Designing a nanobody against a Natrialbaceae response regulator

The target is a receiver box response regulator from Natrialbaceae, or possibly one domain of it.

Target sequence: MQVLVAEDDEHINEMLVYRLETAGYDVISFQNGDECWEYLKDTDEPPDALLLDVMMPGMDGFDVLRRLREYDFDPEPAVIIVSGRGLEQDVLTGFDLGVDDYVTKPFSPSEVVARLRRILQ

Starting nanobody: EVQLLESGGGEVQPGGSLRLSCAASGFTFSDYWMSWYRQAPGKQREWVSVITAFGIAFYAESVKGRFTISRDNAKNTLYLQMSSLRAEDTAVYYCAKLERRGGETIIYWGQGTLVTVKP

Backbone model:
Amino acid sequence: MQVLVAEDDEHINEMLVYRLETAGYDVISFQNGDECWEYLKDTDEPPDALLLDVMMPGMDGFDVLRRLREYDFDPEPAVIIVSGRGLEQDVLTGFDLGVDDYVTKPFSPSEVVARLRRILQ
Amino acid sequence: EVQLLESGGGEVQPGGSLRLSCAASGFTFSDYWMSWYRQAPGKQREWVSVITAFGIAFYAESVKGRFTISRDNAKNTLYLQMSSLRAEDTAVYYCAKLERRGGETIIYWGQGTLVTVKP
């Protein structure tokens, strides 16, 4: 199974990639939303899931999600939003866009893997 | 048919506590996000809190730290524990089931339960 990670913090990004690969996933990663979206619209094989940080330079995580759902992949990738403090007012926006789950910062990598496994079962 | 039945409303003094319950039936409760909304007299219905299918809770800023949403999937029941109640919390509280259908969000509402915080 393939997971896409979009996270602008290099250390968090590398840690997530390492932990997801150790859990047996194929991982593709980006540090900004524009590059993430360019990959998604050009790929022949969309990922099974996306782990999207909201706060990214350029296109933010909700912008990527909105475009992803408008693009109408079949099957649609599952989406987990990684949210920082103060994003509670946006949670229903995420629901409207088809978010499968949230992970709030600070988080443990084990929590991310566990949630991803439950969504992809 | 989706049925949502709220209970636990009543009158309370400022600073008091109440626990609201919502008995749900007619759908697989554990599959859906559940939410509380409220409507004060003369105002629009406003979001209070939501809990995802996987148990992650979010709150409106006005209630954060005072209210706790929870779910018991074995009992098909949604809860709202309210503490440190204030006069501005006086409202009819609605249980809601959130559903996405073909790119649209559908909200199924309960009948509501009245919470009155005495002046």

All structures and all gains or losses in binding described here are computed predictions, unconfirmed by experiment.

What do the nanobody substitutions F54L, F58D and E99H do? They are predicted to diminish binding sharply. In the starting CDR2, Phe54 rests against target Asp101, Arg118 and Ile119, and Phe58 against target Glu88, Val91 and Tyr102. The variant cannot be placed reliably, though replacing a ring with a negative charge near target Glu88 is a plausible liability. The starting design remains the current lead.

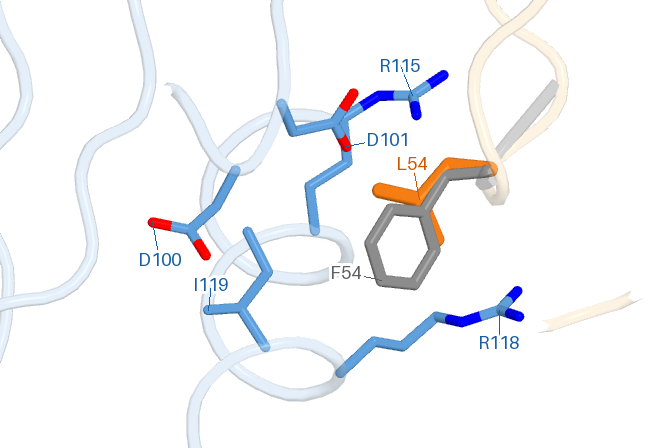
F54L, overlaid on the earlier pose near target Asp101, Arg118 and Ile119, with the old side chain gray, the new one orange and target residues blue. Here and below, any dashes link polar atoms that lie close in one sampled model; the text follows the consensus of the predictions, so the two can differ.

How do F54Q, I56S, L98M and R101T fare? Predicted binding is much stronger, and this becomes the current lead. Where binder Ile56 merely leaned on target Arg115, serine hydrogen-bonds to it and to the target's Tyr102 backbone. Binder Gln54 lies against target Asp101 and Arg115, suggesting that polar side chains suit this charged patch. In CDR3, Met98 reaches target Leu92 as well as Phe95, while Thr101 makes no lasting contact.

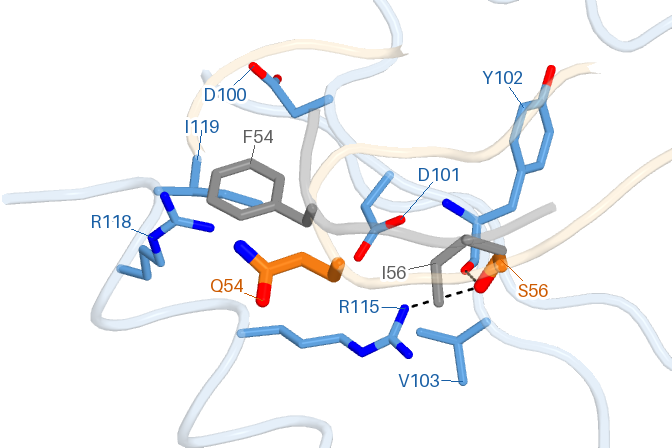
F54Q and I56S beside target Asp101, Tyr102 and Arg115.

What happens with D31W, S56G, Y59H and E99R? The result is a far poorer predicted binder, with no dependable pose. Glycine lacks the hydroxyl that binder Ser56 offered to target Tyr102 and Arg115, and may loosen CDR2, but the other substitutions could share the blame.

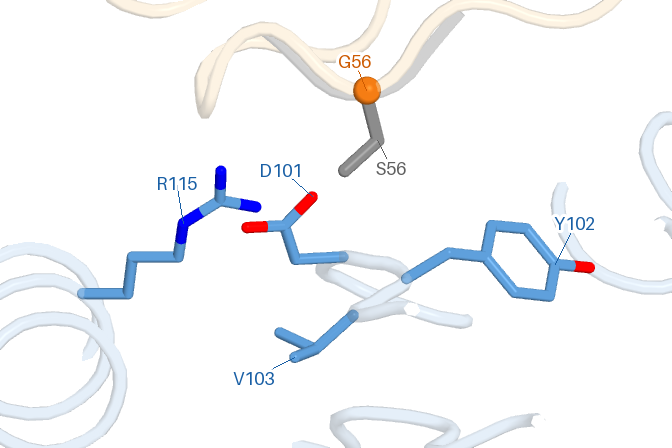
S56G, overlaid on the earlier pose near target Tyr102 and Arg115.

What about V50T, Q54V, Y59L and T105R? Predicted binding is much weaker. Binder Val54 keeps target Asp101 but loses Arg115, and the backbone hydrogen bond from binder position 59 to target Glu88 disappears. Binder Trp33, Trp47 and Phe58 also shed contacts. These losses may outweigh a new salt bridge from binder Arg105 to target Asp96.

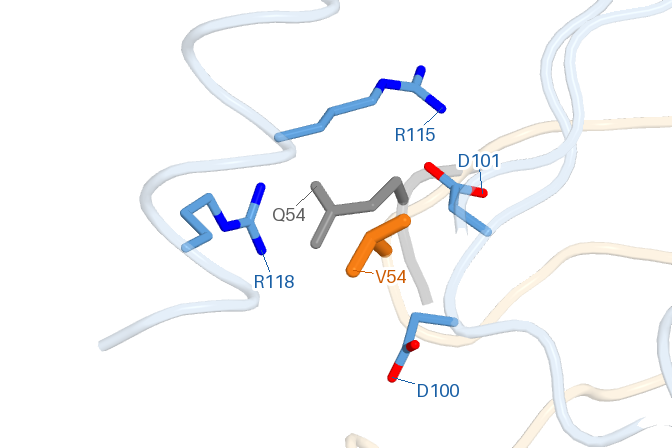
Q54V near target Asp101 and Arg115.

How does the current lead respond to Q54F, R100Y and T105V? The set is predicted to diminish binding greatly. Binder Phe54 touches more of the target, adding Arg118 and Ile119, but both CDR3 substitutions give up hydrogen bonds to target Asp96. Binder Lys64 also loses its salt bridge to target Glu88. Extra nonpolar contact seems a poor exchange for these polar links.

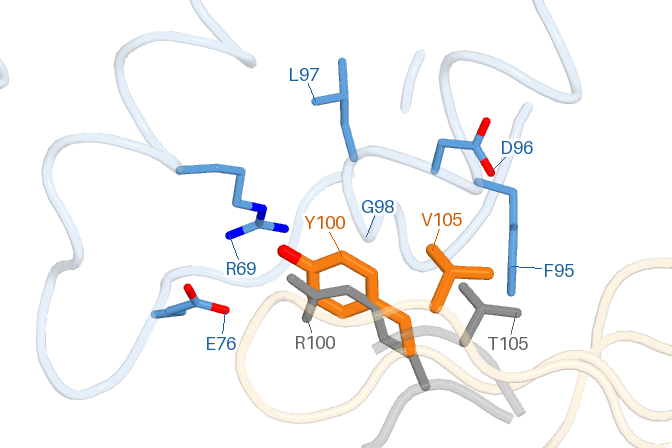
R100Y and T105V around target Phe95, Asp96 and Gly98.

What follows from Q54Y, S56T, M98L and T105V? This is a much poorer predicted binder. Binder Thr56 keeps serine's hydrogen bonds and adds one to target Asp101. However, binder Tyr54 trades target Arg115 for Arg118 and Ile119, binder Leu98 loses target Leu92, and binder Val105 has no hydroxyl for target Asp96. Any of these could contribute.

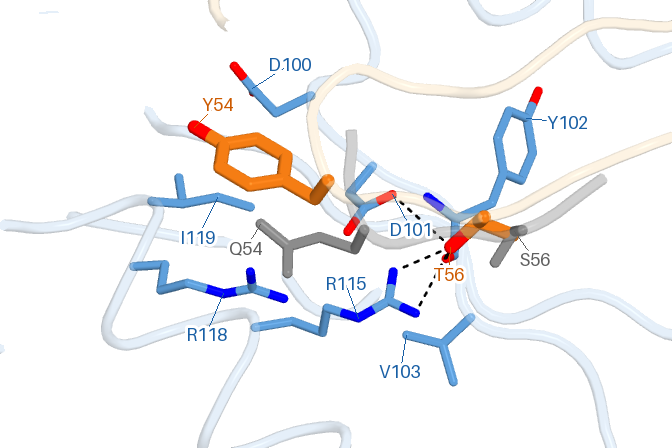
Q54Y and S56T with target Asp101, Tyr102, Arg115 and Arg118.

What is the effect of S30D, V50Y and R100L? Predicted binding is far weaker, and no trustworthy pose emerges. Binder Val50 sat against target Val91, where tyrosine may be too bulky, while binder Arg100 hydrogen-bonded to the target's Asp96 backbone. This trial cannot separate their effects.

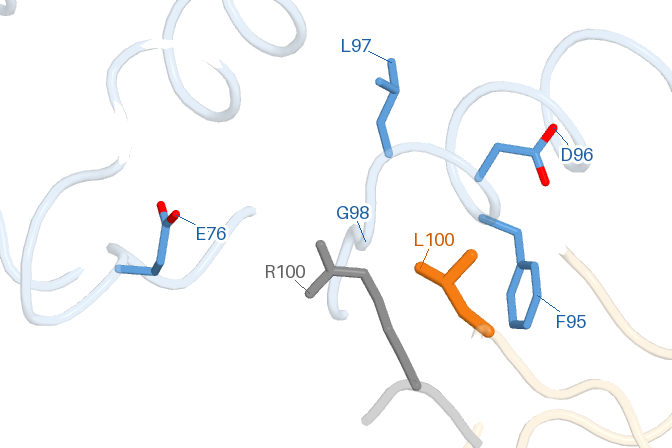
R100L near target Phe95, Asp96 and Gly98.

How do Q54F, S56N, M98L and I107L compare? They are predicted to diminish binding substantially. Binder Asn56 still bonds to the target's Tyr102 backbone, but neither it nor Phe54 engages target Arg115. In CDR3, Leu98 loses target Leu92, and Arg100 now sits close to target Arg69, where like charges may repel.

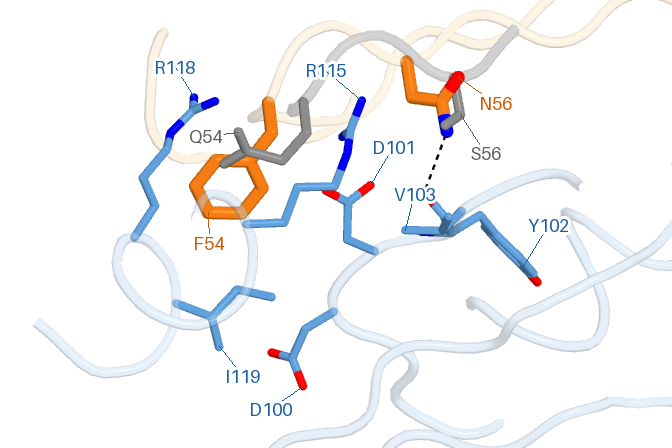
Q54F and S56N beside target Asp101, Tyr102 and Arg115.

What do D31S, G102K and T105R bring? They are predicted to boost binding and pass into the current lead. Binder Thr105 hydrogen-bonded to target Asp96; arginine forms a salt bridge there and lays its long chain against target Leu92 and Phe95. It is the likeliest contributor, since binder positions 31 and 102 make no stable contact, although it did not rescue the earlier set containing Q54V. Binder Ser56 also gains a hydrogen bond to target Asp101.

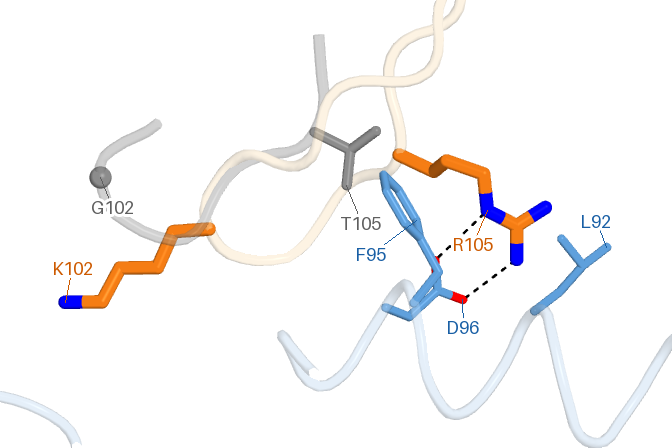
T105R and G102K with target Leu92, Phe95 and Asp96.

What if Q54W is paired with S56Q? Predicted binding becomes much weaker. Binder Trp54 covers the same patch as glutamine but lacks its hydrogen bond to target Arg118. Binder Gln56 only grazes target Asp101, Tyr102 and Arg115, all of which serine bonded to. The longer side chain probably fits this network badly.

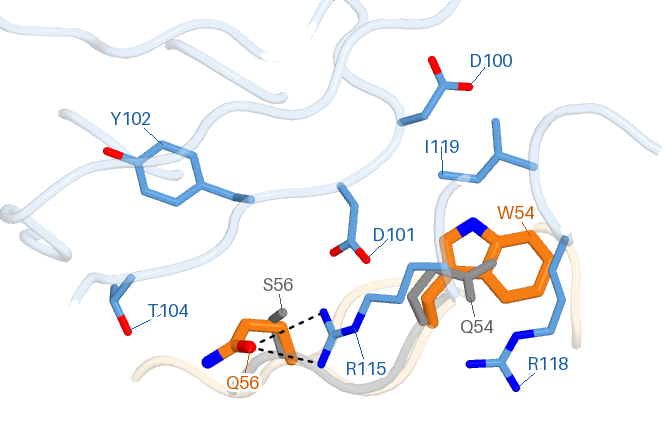
Q54W and S56Q among target Asp101, Tyr102, Arg115 and Arg118.

Where do V50I, S56T, F58N and E99A leave the design? It is a poorer predicted binder. Binder Asn58 keeps target Val91 and picks up Glu88, but loses the ring's contacts with target Gly86, Tyr102 and Thr104. Binder Thr56 here lacks the bond to target Asp101. Closer contact between binder Ile50 and target Val91 apparently does not compensate.

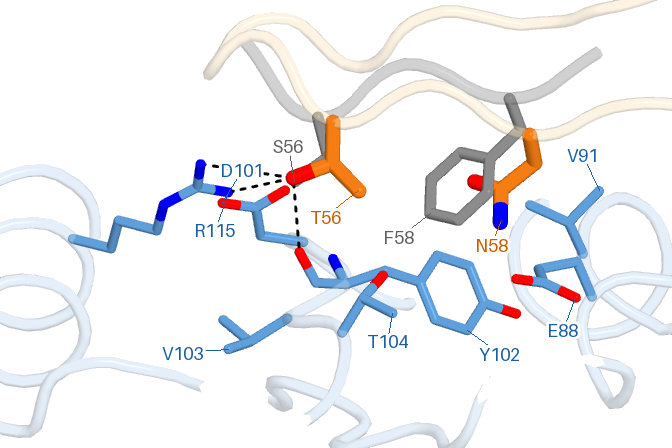
S56T and F58N near target Glu88, Val91, Tyr102 and Arg115.

What comes of Q54M, F58Y, E99A and R105S? Predicted binding is weaker. Binder Tyr58 preserves the ring contacts and adds a hydrogen bond to the target's Tyr102 backbone, so the cost probably lies elsewhere. Binder Met54 loses the bond to target Arg118, while binder Ser105 offers target Asp96 only a hydrogen bond and no longer covers target Leu92 or Phe95.

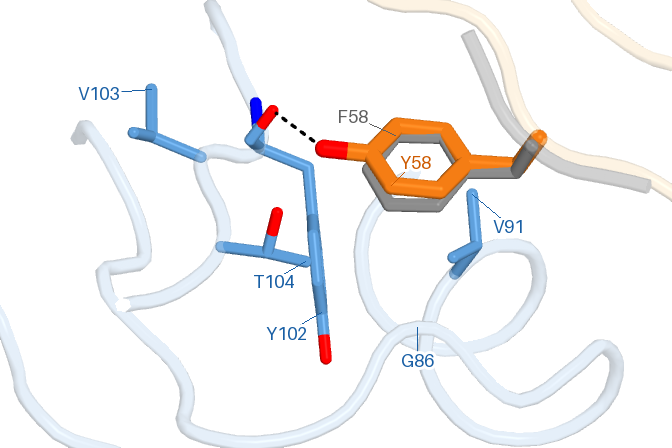
F58Y with target Gly86, Val91, Tyr102 and Thr104.

How do W33Y, S56N and F58M affect the nanobody? They are predicted to diminish binding markedly, and the pose shifts. In CDR1, Trp33 rested on target Phe95 and Val99; tyrosine meets target Phe95 and Tyr102 and bonds to the Val99 backbone. Binder Asn56 loses serine's hydrogen bonds, and binder Met58 loses target Gly86 and Thr104, suggesting that CDR2 is partly unseated.

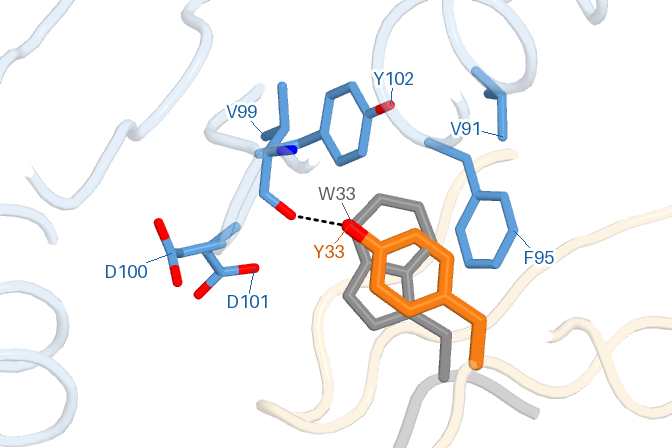
W33Y near target Phe95, Val99 and Tyr102.

What about W33Q with R100Q? The pair gives a far poorer predicted binder whose placement is uncertain. Binder Trp33 and Arg100 both lay against target Phe95, and the arginine also bonded to its backbone. Smaller, polar glutamines may cover that hydrophobic ring inadequately.

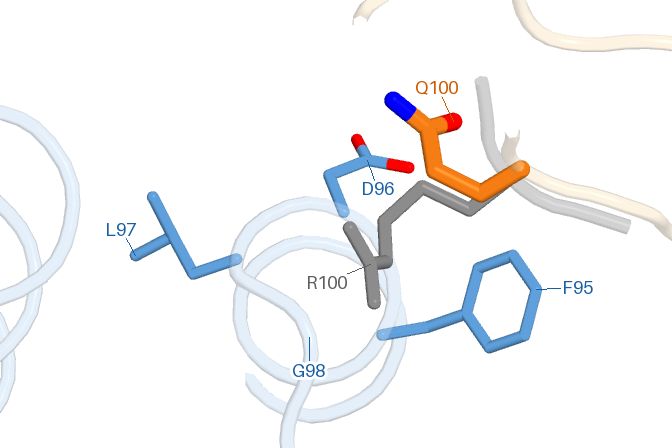
R100Q, overlaid on the earlier pose near target Phe95 and Asp96.

What happens when S56W accompanies R105N? Predicted binding is far weaker. Binder Trp56 spreads over target Tyr102, Val103, Thr104 and Arg115 without serine's hydrogen bonds. Its CDR2 neighbors Thr52 and Gln54 lose their bonds to target Asp101 and Arg118, respectively, perhaps through crowding. Binder Asn105 hydrogen-bonds to target Asp96 but cannot form a salt bridge.

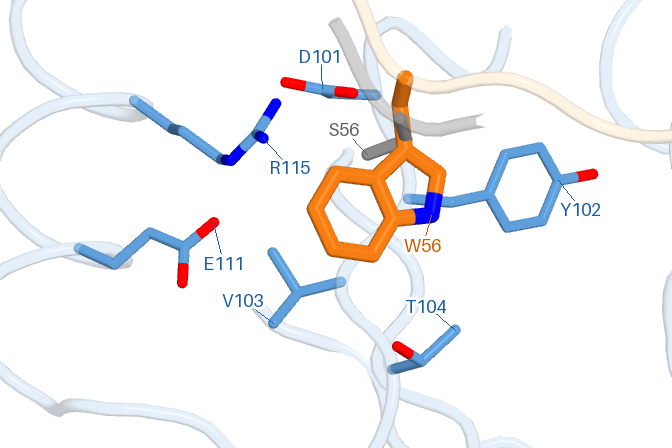
S56W beside target Tyr102, Val103, Thr104 and Arg115.

How does W33Y fare alongside F58V? Together they are predicted to diminish binding severely. The pose shifts, with binder Tyr33 again bonding to the target's Val99 backbone. Binder Val58 loses target Gly86, Tyr102 and Thr104, and binder Gln54 slips off target Arg115 and Ile119. The original rings may help hold the nanobody in position.

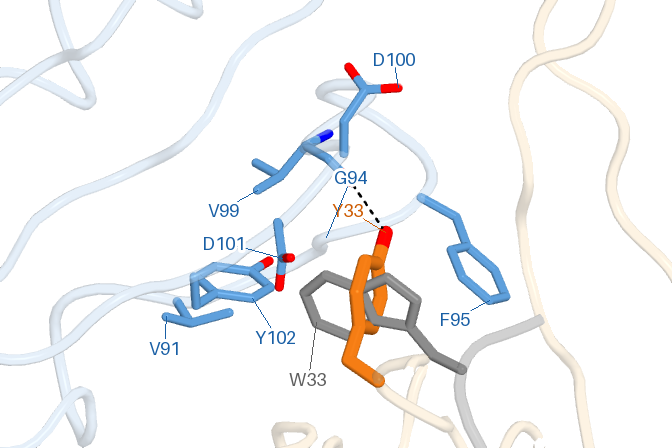
W33Y with target Val91, Phe95, Val99 and Tyr102.

What do W33F and T52N change? They yield a much poorer predicted binder, in a different pose. Binder Phe33 keeps target Phe95 but exchanges Val99 for Asp100 and Asp101. Binder Asn52 bonds to target Tyr102, whereas threonine bonded to target Asp101. These new contacts appear not to replace the original fit.

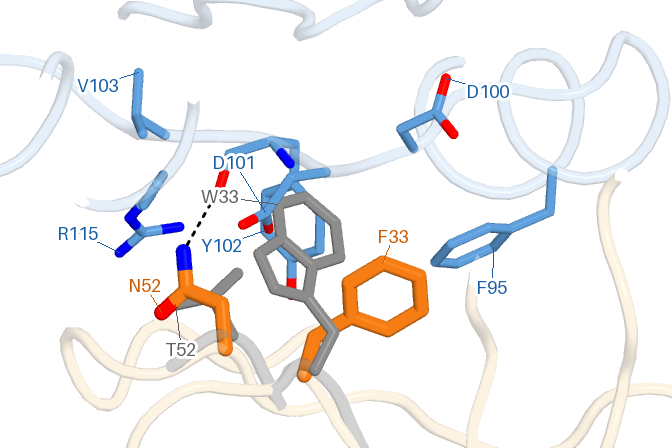
W33F and T52N near target Phe95, Asp101 and Tyr102, with the old binder overlaid on the new pose.

What results from R100L and E104K? Predicted binding is stronger, and both join the current lead. Binder Leu100 stays against target Phe95 and Asp96 but gives up arginine's backbone hydrogen bond and its contact with target Gly98. Binder Lys104 has no persistent partner, so the contacts do not explain the gain. Still, R100L's earlier showing may have owed more to its companions, S30D and V50Y.

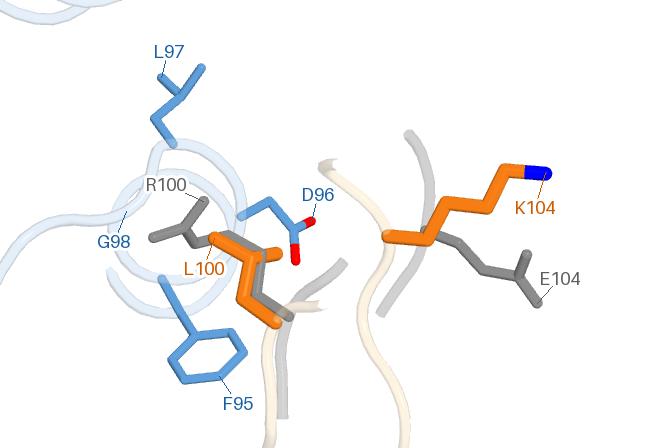
R100L and E104K near target Phe95, Asp96 and Gly98.

How do Q54F, L100Y and R105A turn out? They are predicted to diminish binding. Binder Phe54 loses glutamine's hydrogen bonds, and binder Ser56 loses those to target Asp101 and Tyr102. In CDR3, Tyr100 leaves target Phe95 and Asp96 for Leu97 and Gly98, while Ala105 forfeits the salt bridge and target Leu92. Lost polar links are a likely cause.

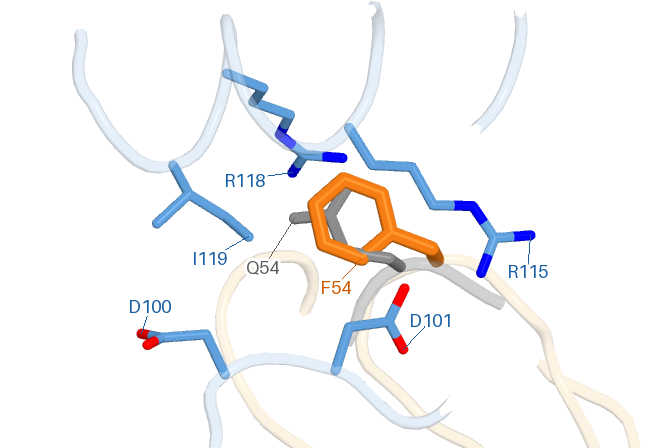
Q54F among target Asp101, Arg115, Arg118 and Ile119.

The best design overall carries D31S, F54Q, I56S, L98M, R100L, R101T, G102K, E104K and T105R. It is a far better predicted binder than the starting nanobody, and its interface is modelled with confidence.

Final sequence: EVQLLESGGGEVQPGGSLRLSCAASGFTFSSYWMSWYRQAPGKQREWVSVITAQGSAFYAESVKGRFTISRDNAKNTLYLQMSSLRAEDTAVYYCAKMELTKGKRIIYWGQGTLVTVKP

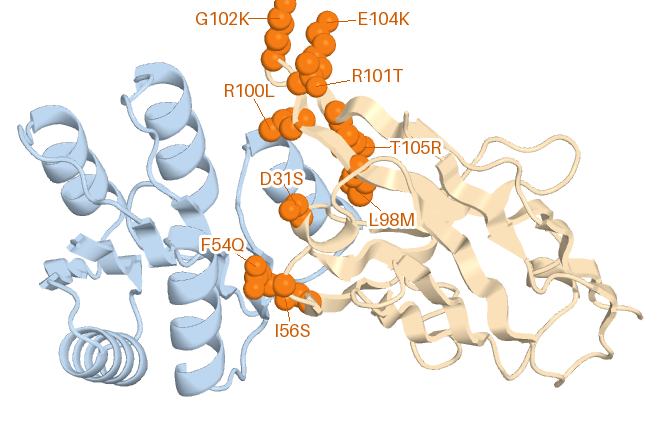
The final complex, with the target pale blue, the binder pale orange and side chains that differ from the start as orange spheres.

What does this target want from a binder? The predictions favor compact polar side chains in CDR2: Thr52 bonding to target Asp101, Gln54 to target Arg115 and Arg118, and Ser56 to target Asp101, Arg115 and the Tyr102 backbone. Beside this network they favor aromatic cover, with binder Trp33 on target Val91, Phe95 and Val99, and binder Phe58 on target Val91 and Tyr102. In CDR3, nonpolar Met98 and Leu100 meet target Phe95, while Arg105 combines contact with target Leu92 and Phe95 with a salt bridge to Asp96.

The predictions disfavor binders with hydrophobic or aromatic residues at 54, replacements for Ser56, smaller residues at 33, no ring at 58, or short neutral residues in place of Arg105. Because substitutions always came in groups, each preference is an inference from recurring patterns.